# Mutations in a nanobody against an Enterococcus gallinarum NUDIX protein

The site on this NUDIX domain-containing protein from Enterococcus gallinarum poses a mixed chemical problem: strands bearing aromatic and branched hydrophobic side chains lie beside loops with charged and polar ones. A binder must cover the former while accommodating the latter. All structures and binding changes described here come from computational prediction, not from experiment.

Target sequence: MDEKLYFSYVVIITKYKGKYLFVKHKDRETFEIPGGKIDPGETAYEAAKRELFEETGALLFSVQKIFYYEVSTSSKTDYGIVFVSDITKKGMS

Starting nanobody sequence: QVQLQESGGGLVQAGSSLRLACAATGSNFSLFNMGWYRQAPGKQRGMVAIIDILGNTNYADSVKGRFTISRDNAKNTVYLQMNSLKPEDTATYYCHALDLGKRDHHGRPGDYWGQGTQVTVSS

Computed backbone of the complex, before any changes:
């Protein structure tokens, strides 16, 4: 409960077949590490899994928290959480 | 306000090397995902190399093995070492930063570009 209110963003440093994945959204010019906002009612872990699937097509993977950091965006202190992931199987993304 | 300033471009002969640098000011560089992009006349800007906050990298196939991106967080600077330059590497090179520590009204990381530095490779 309190943890959900404390964290607003996830970032997933993602490896697949020995290489680090960066994603390019079709409306965007740049490549980014997978991530996004934590949705209402999600834990940070649930958000990381959802973002990873949505952005990379990951089907079988590990997800592990490694650290968090402050984000400057609001009157409240927000945080982002960095996860690492090793994808062992993915579909078409 | 994040500002990025590229340097190190110029006119060189094919086979030569250049080292580009991009100095960042105005925020916590250790939380920046950094990249180099390039644009030749008549083409869209394309990714050359990217480096994340932990130092993991990715490269366009056309530069793999010849170019190396690196970062020095103590100097707030990202570099692009360009070896074995070819005429097709001729372009304006842009430094790009994605600031994971600052978010806009939509929750997007701050997205910043330098003004570009010209690299021209003659045959």
């Amino acid at each position: 409960m309190d943890e959900k209110l404390y964290f607003s963003y996830v970032v997933i440093i993602t490896k697949y077949k020995g290489k680090y994945l960066f994603v390019k959204h079709k409306d965007r010019e740049t490549f980014e590490i997978p991530g996004g906002k934590i949705d209402p009612g999600e834990t940070a872990y649930e958000a990381a899994k959802r973002e990873l699937f949505e952005e990379t097509g990951a089907l079988l993977f590990s997800v592990q928290k490694i650290f968090y950091y402050e984000v400057s965006t609001s009157s409240k202190t927000d945080y982002g959480i960095v996860f690492v992931s090793d994808i062992t199987k993915k579909g078409m993304s | 306000q994040v500002q990025l300033q590229e340097s190190g471009g110029g006119l060189v002969q094919a086979g030569s090397s250049l080292r580009l640098a991009c100095a960042a000011t105005g925020s916590n560089f250790s939380l920046f995902n950094m990249g180099w992009y390039r644009q030749a006349p008549g083409k869209q800007r394309g990714m050359v190399a990217i480096i994340d906050i932990l130092g993991n990298t990715n490269y366009a196939d056309s530069v793999k093995g010849r170019f190396t991106i690196s970062r020095d967080n103590a100097k707030n600077t990202v570099y692009l070492q360009m070896n074995s330059l070819k005429p097709e590497d001729t372009a304006t090179y842009y430094c790009h930063a994605l600031d994971l520590g600052k978010r806009d009204h939509h929750g997007r990381p701050g997205d910043y570009w330098g003004q570009g530095t010209q690299v021209t490779v003659s045959s």

Residues are numbered sequentially along each chain, not by an antibody scheme. Each trial mutates the best design so far and is compared with it; mutations are discarded unless said to carry forward.

## Trial 1: L31I

L31I, in CDR1, leaves computed binding essentially unchanged. Both isomers pack against target Tyr69, suggesting that branching matters little here. Binder Arg108 also loses its packing against target Arg28, at no evident cost.

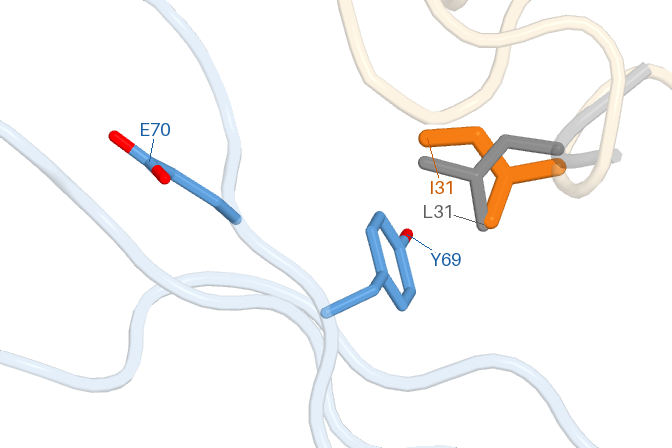
L31I near target Tyr69 and Glu70, with the old side chain gray, the new one orange and target residues blue. Here and below, any dashes link polar atoms that lie close in one sampled model; the text follows the consensus of the predictions, so the two can differ.

## Trial 2: N56G, D104S, R108F

With N56G in CDR2 and D104S and R108F in CDR3, computed binding goes down sharply. Beforehand, binder Asn56 lies against target Tyr20, Arg108 meets the like-charged target Arg28, and Asp104 has no consistent partner. The variant cannot be placed reliably, leaving the cause unresolved.

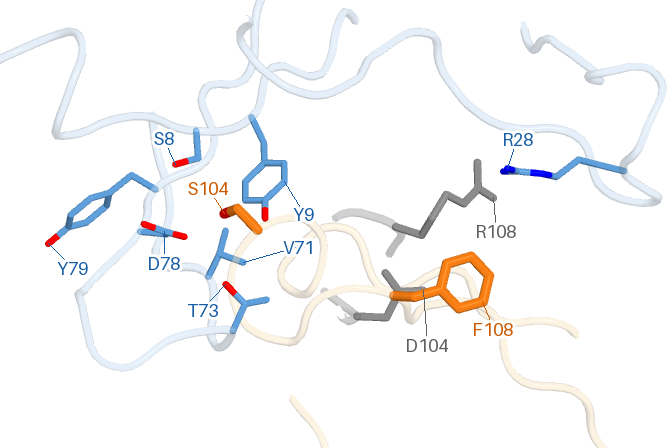
R108F and D104S overlaid on the earlier pose, with target residues including Tyr9, Arg28 and Asp78.

## Trial 3: L100Y

L100Y, in CDR3, is predicted to stabilize the complex and carries forward. Leucine packs against target Val11 and Tyr69 and hydrogen-bonds to Tyr69 through its backbone. Tyrosine keeps the packing and reaches target Ile33, hydrogen-bonding to its backbone. A ring with a polar tip plausibly suits this hydrophobic patch with an accessible peptide group. Binder Asn33 also gains a hydrogen bond to the backbone of target Phe31.

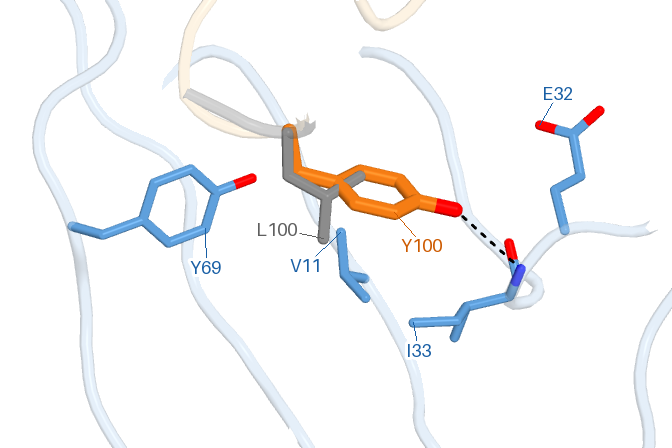
L100Y with target Val11, Glu32, Ile33 and Tyr69.

## Trial 4: G101R, K102F, R103S

The CDR3 mutations G101R, K102F and R103S are predicted to destabilize the complex greatly. Arg101 keeps glycine's backbone hydrogen bond to target Ser72, and Phe102 packs where lysine only grazes that serine. Ser103 bonds to the Ser72 backbone but lacks arginine's packing against target Tyr9 and Val71, while binder Tyr100 loses its bond to target Ile33. These losses may outweigh the additions.

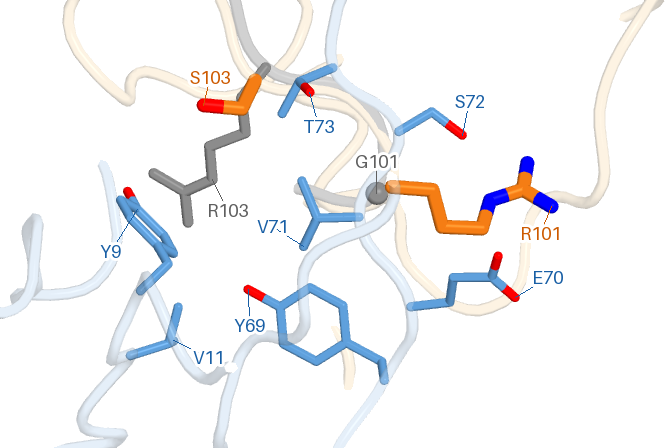
R103S and G101R with target residues including Tyr9, Val71 and Ser72.

## Trial 5: L31R, N58I, L98Y

Computed binding goes down with L31R, N58I and L98Y, one in each CDR. Arg31 adds a hydrogen bond to the backbone of target Glu70, and Tyr98, still against target Glu32, bonds to Arg28 and Thr30. Ile58 replaces asparagine's hydrogen bond to the target Tyr20 backbone with packing. That loss may contribute, but no mutation is isolated.

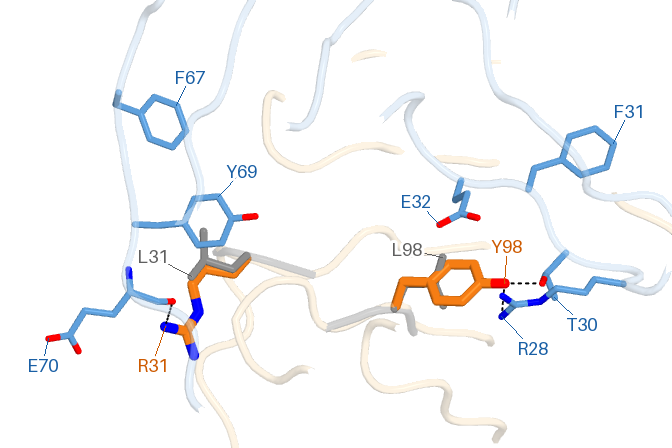
L98Y and L31R with target residues including Arg28, Thr30 and Glu70.

## Trial 6: Y100F, R103K, R108Q

Together, Y100F, R103K and R108Q in CDR3 send computed binding down steeply. No dependable pose emerges. Phenylalanine lacks the hydroxyl that presumably bonds to target Ile33, while the arginines being replaced contact target Tyr9, Val71 and Arg28. Even conservative-looking changes can be costly in combination.

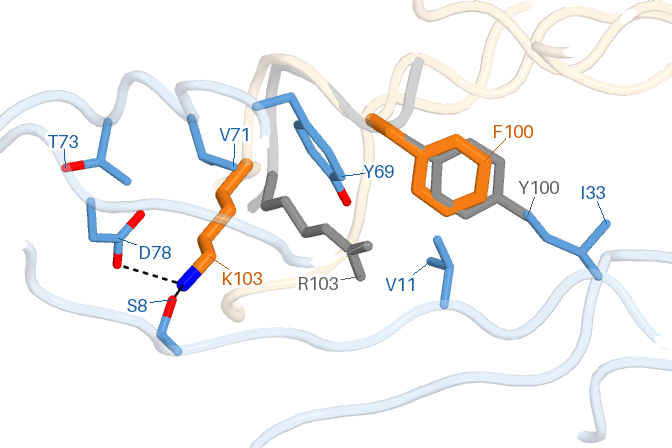
R103K and Y100F with target residues including Val11, Ile33 and Val71.

## Trial 7: T57W

Computed binding goes up with T57W in CDR2, which carries forward. Threonine only brushes target Phe22, and tryptophan just skims Tyr20 and Phe22, while binder Ile53 loses contact with target Val82. The contacts do not explain the gain.

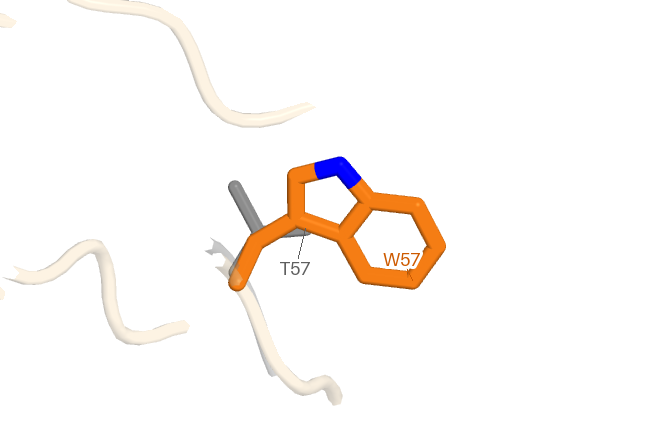
T57W, with no target residue close enough to be drawn.

## Trial 8: R103K

R103K alone is predicted to destabilize the complex. Lysine keeps target Val71, reaches Thr73, hydrogen-bonds to Ser8 and forms a salt bridge with Asp78. However, it gives up arginine's packing against target Tyr9 and its hydrogen bonds to Tyr69 and the Ser72 backbone. Positive charge alone appears insufficient here.

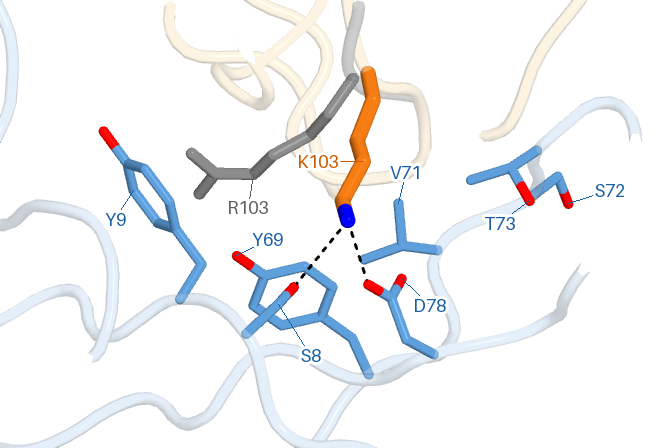
R103K with target residues including Ser8, Tyr9, Val71 and Asp78.

## Trial 9: H105R

H105R, in CDR3, has no appreciable effect on computed binding. Neither side chain engages the target consistently, which probably explains the tolerance.

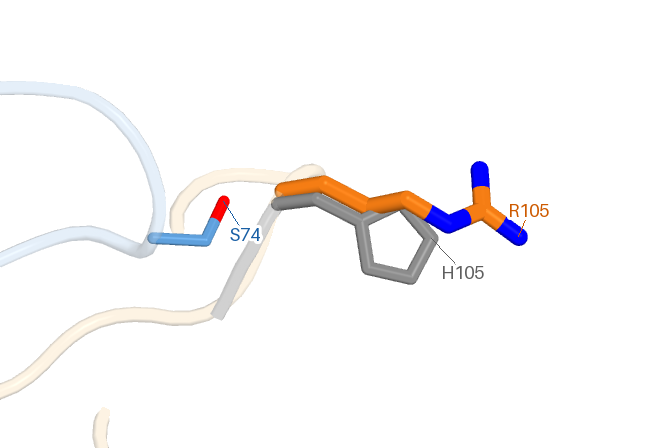
H105R near target Ser74.

## Trial 10: I50F, D52K, D111W

A large predicted destabilization follows I50F and D52K in CDR2 with D111W in CDR3. Originally, binder Ile50 packs against target Phe22 and Phe31, Asp52 against Phe22 and Ile33, and Asp111 pairs with target Arg28. The variant's placement is uncertain; crowding and the lost salt bridge are both possible causes.

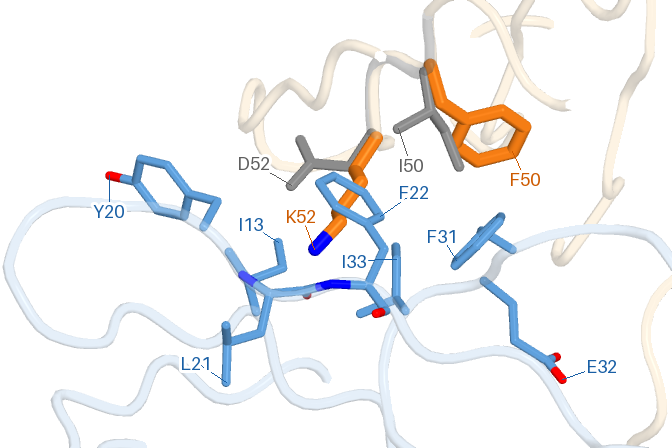
D52K and I50F overlaid on the earlier pose, with target residues including Phe22, Phe31 and Ile33.

## Trial 11: I50V, L98A, K102F

I50V in CDR2, with L98A and K102F in CDR3, is predicted to stabilize the complex, and all three carry forward. Val50 keeps target Phe22 but releases Phe31, Ala98 still touches Glu32, and Phe102 packs against Ser72. Target Arg28 gains a hydrogen bond from the backbone of binder Pro109 and no longer sits close to the like-charged binder Arg108. Smaller side chains may let the loops settle better, though credit cannot be divided.

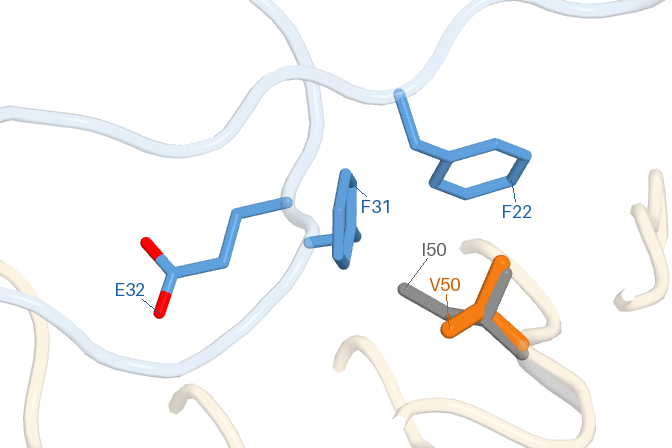
I50V with target Phe22, Phe31 and Glu32.

## Trial 12: N33K, D52Y, Y100N

Computed binding goes far down with N33K, D52Y and Y100N, which span the three CDRs. The replaced residues bond to the backbones of target Phe31 and Ile33 and cover Val11, Ile13, Phe22 and Tyr69. No trustworthy pose remains, perhaps because so much of this cluster changes at once.

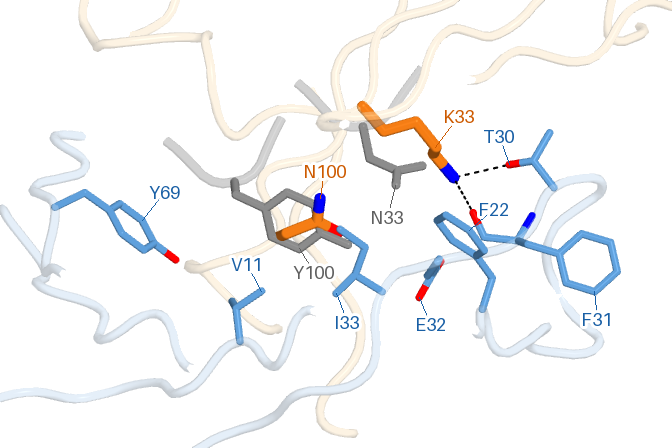
Y100N and N33K with target residues including Val11, Phe31 and Ile33.

## Trial 13: N33Y, R108K, D111E

N33Y in CDR1, with R108K and D111E in CDR3, is predicted to destabilize the complex severely. Tyr33 keeps the bond to the target Phe31 backbone and adds broad packing around it. Glu111 forms a salt bridge with target Arg28, but Lys108 brings like charge close, and binder Pro109 loses its bond there. The larger ring may displace neighbors, since binder Ile53 and Ala98 also lose contacts.

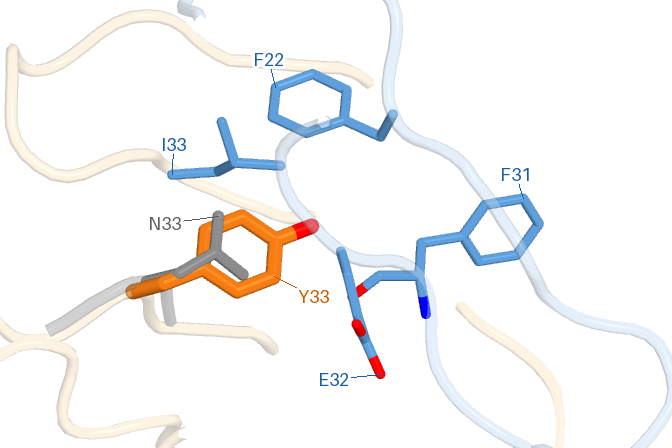
N33Y with target Phe22, Phe31, Glu32 and Ile33.

## Trial 14: Y100A

Y100A alone sends computed binding sharply down. Alanine scarcely reaches target Val11, Ile33 or Tyr69, and tyrosine's hydrogen bonds vanish. Binder Asn58 and Gly101 also lose their bonds to the target backbone, suggesting that Tyr100 holds the wider interface in register.

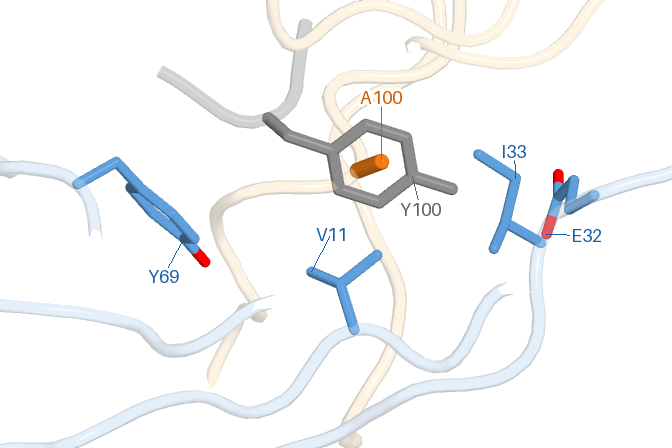
Y100A with target Val11, Glu32, Ile33 and Tyr69.

## Trial 15: R103H

With R103H, computed binding goes down. Histidine preserves packing against target Tyr9 and Val71 and hydrogen-bonds to Tyr69, but the backbone bond to Ser72 disappears, as does binder Tyr100's bond to Tyr69. Of the residues tried here, arginine seems best able to combine this packing with backbone pairing.

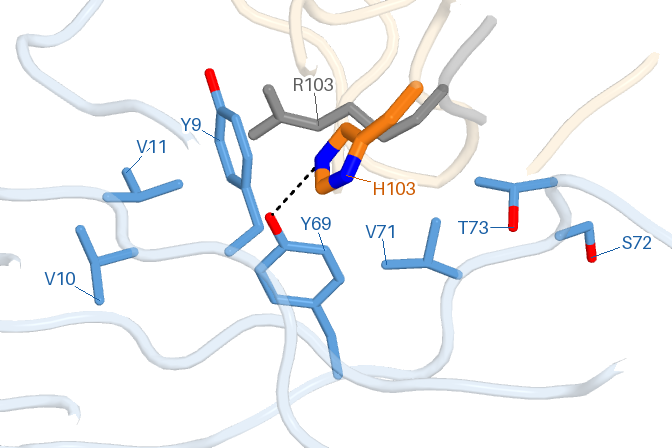
R103H with target residues including Tyr9, Tyr69, Val71 and Ser72.

## Trial 16: V50K

V50K, in CDR2, is predicted to destabilize the complex. Lysine keeps target Phe22 and reaches Phe31, bonding to its backbone, but binder Tyr100 loses packing against target Tyr69 and Pro109 its bond to Arg28. A long, charged side chain probably fits poorly between these aromatic rings.

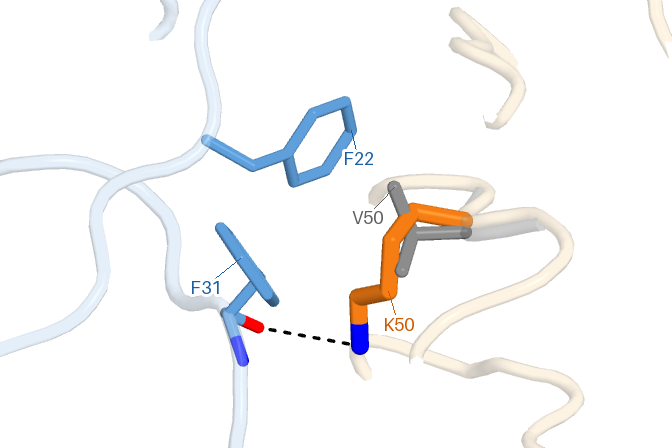
V50K with target Phe22 and Phe31.

## Trial 17: N33D

Computed binding goes down for N33D in CDR1. Asparagine's hydrogen bond to the target Phe31 backbone gives way to a backbone bond and packing at target Ile33, which binder Ile53 stops touching. Aspartate lacks the amide donor, and its charge may be unwelcome near target Glu32.

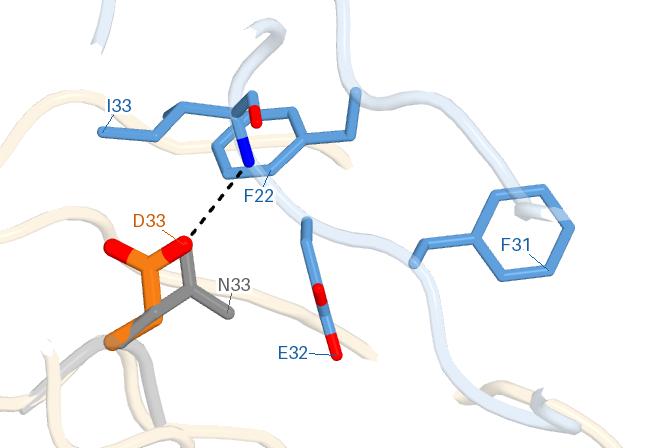
N33D with target Phe22, Phe31, Glu32 and Ile33.

## Trial 18: I51V, D52G, L54V

The CDR2 mutations I51V, D52G and L54V are predicted to destabilize the complex. Position 51 hardly participates either way. Gly52 largely surrenders aspartate's packing against target Ile13, Phe22 and Ile33, whereas Val54 keeps Ile13 and adds Phe67. Binder Asn56 loses its hydrogen bond to target Tyr20. The trimmed loop may cover this surface less well.

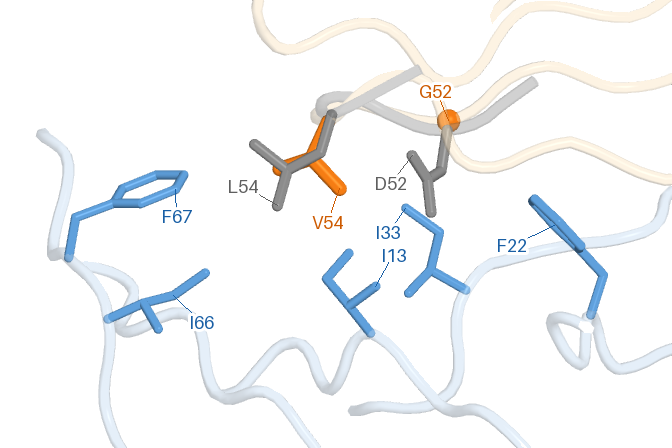
L54V and D52G with target residues including Ile13, Phe22 and Phe67.

## Trial 19: G101Y

G101Y, in CDR3, brings computed binding down. The backbone bond to target Ser72 persists, but the ring adds no contact, and binder Arg103 loses its own bond to Ser72. Glycine may permit a loop shape that bulkier residues disturb.

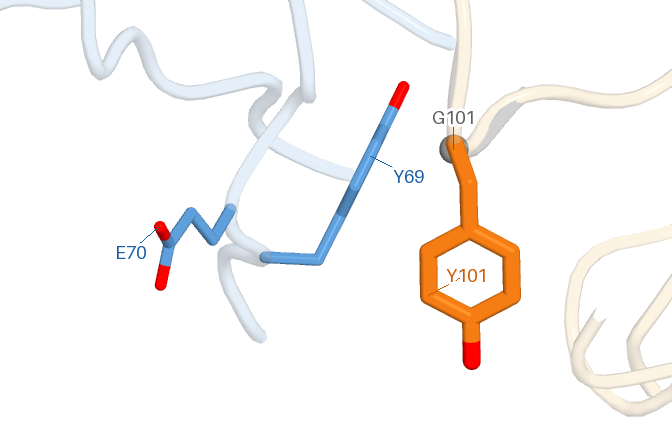
G101Y near target Tyr69 and Glu70.

## The final design and what the predictions favor

The best design overall, from trial 11, carries I50V, T57W, L98A, L100Y and K102F. Its interface is confidently modelled, and its computed binding is far above that of the starting nanobody.

Final sequence: QVQLQESGGGLVQAGSSLRLACAATGSNFSLFNMGWYRQAPGKQRGMVAVIDILGNWNYADSVKGRFTISRDNAKNTVYLQMNSLKPEDTATYYCHAADYGFRDHHGRPGDYWGQGTQVTVSS

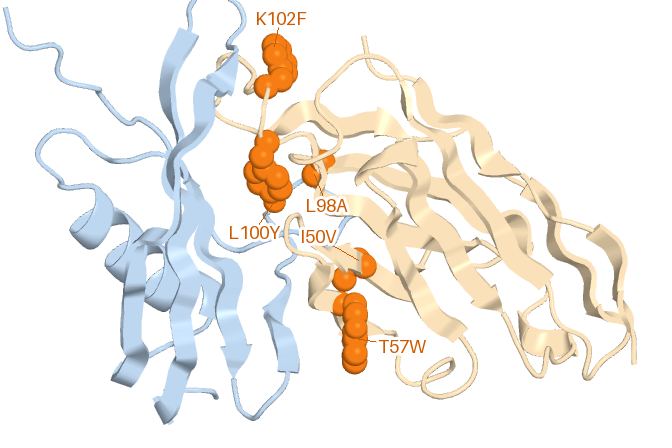
The final complex, with the target pale blue, the binder pale orange and side chains differing from the start as orange spheres.

The predictions favor a CDR3 with tyrosine at 100, covering target Val11, Ile33 and Tyr69 while bonding to the target backbone. They also favor glycine at 101 and arginine at 103, both pairing with the backbone of target Ser72, with the arginine lying against Tyr9 and Val71. Binder position 33 prefers a neutral amide facing the target Phe31 backbone, and position 50 a compact hydrophobic residue against Phe22.

Binder residues 52 to 54 cover target Ile13, while framework Tyr37, Arg45, Met47 and Trp113 hold the target loop from Glu29 to Phe31, although these framework contacts remain untested. Trp57 is favored for unclear reasons, and Val50, Ala98 and Phe102 are supported only as a group.

The predictions argue against truncating Tyr100, replacing Arg103, adding bulk at 101, or placing charge at 33 or 50. New hydrogen bonds and salt bridges are a poor guide when they come at the expense of existing packing and backbone pairing.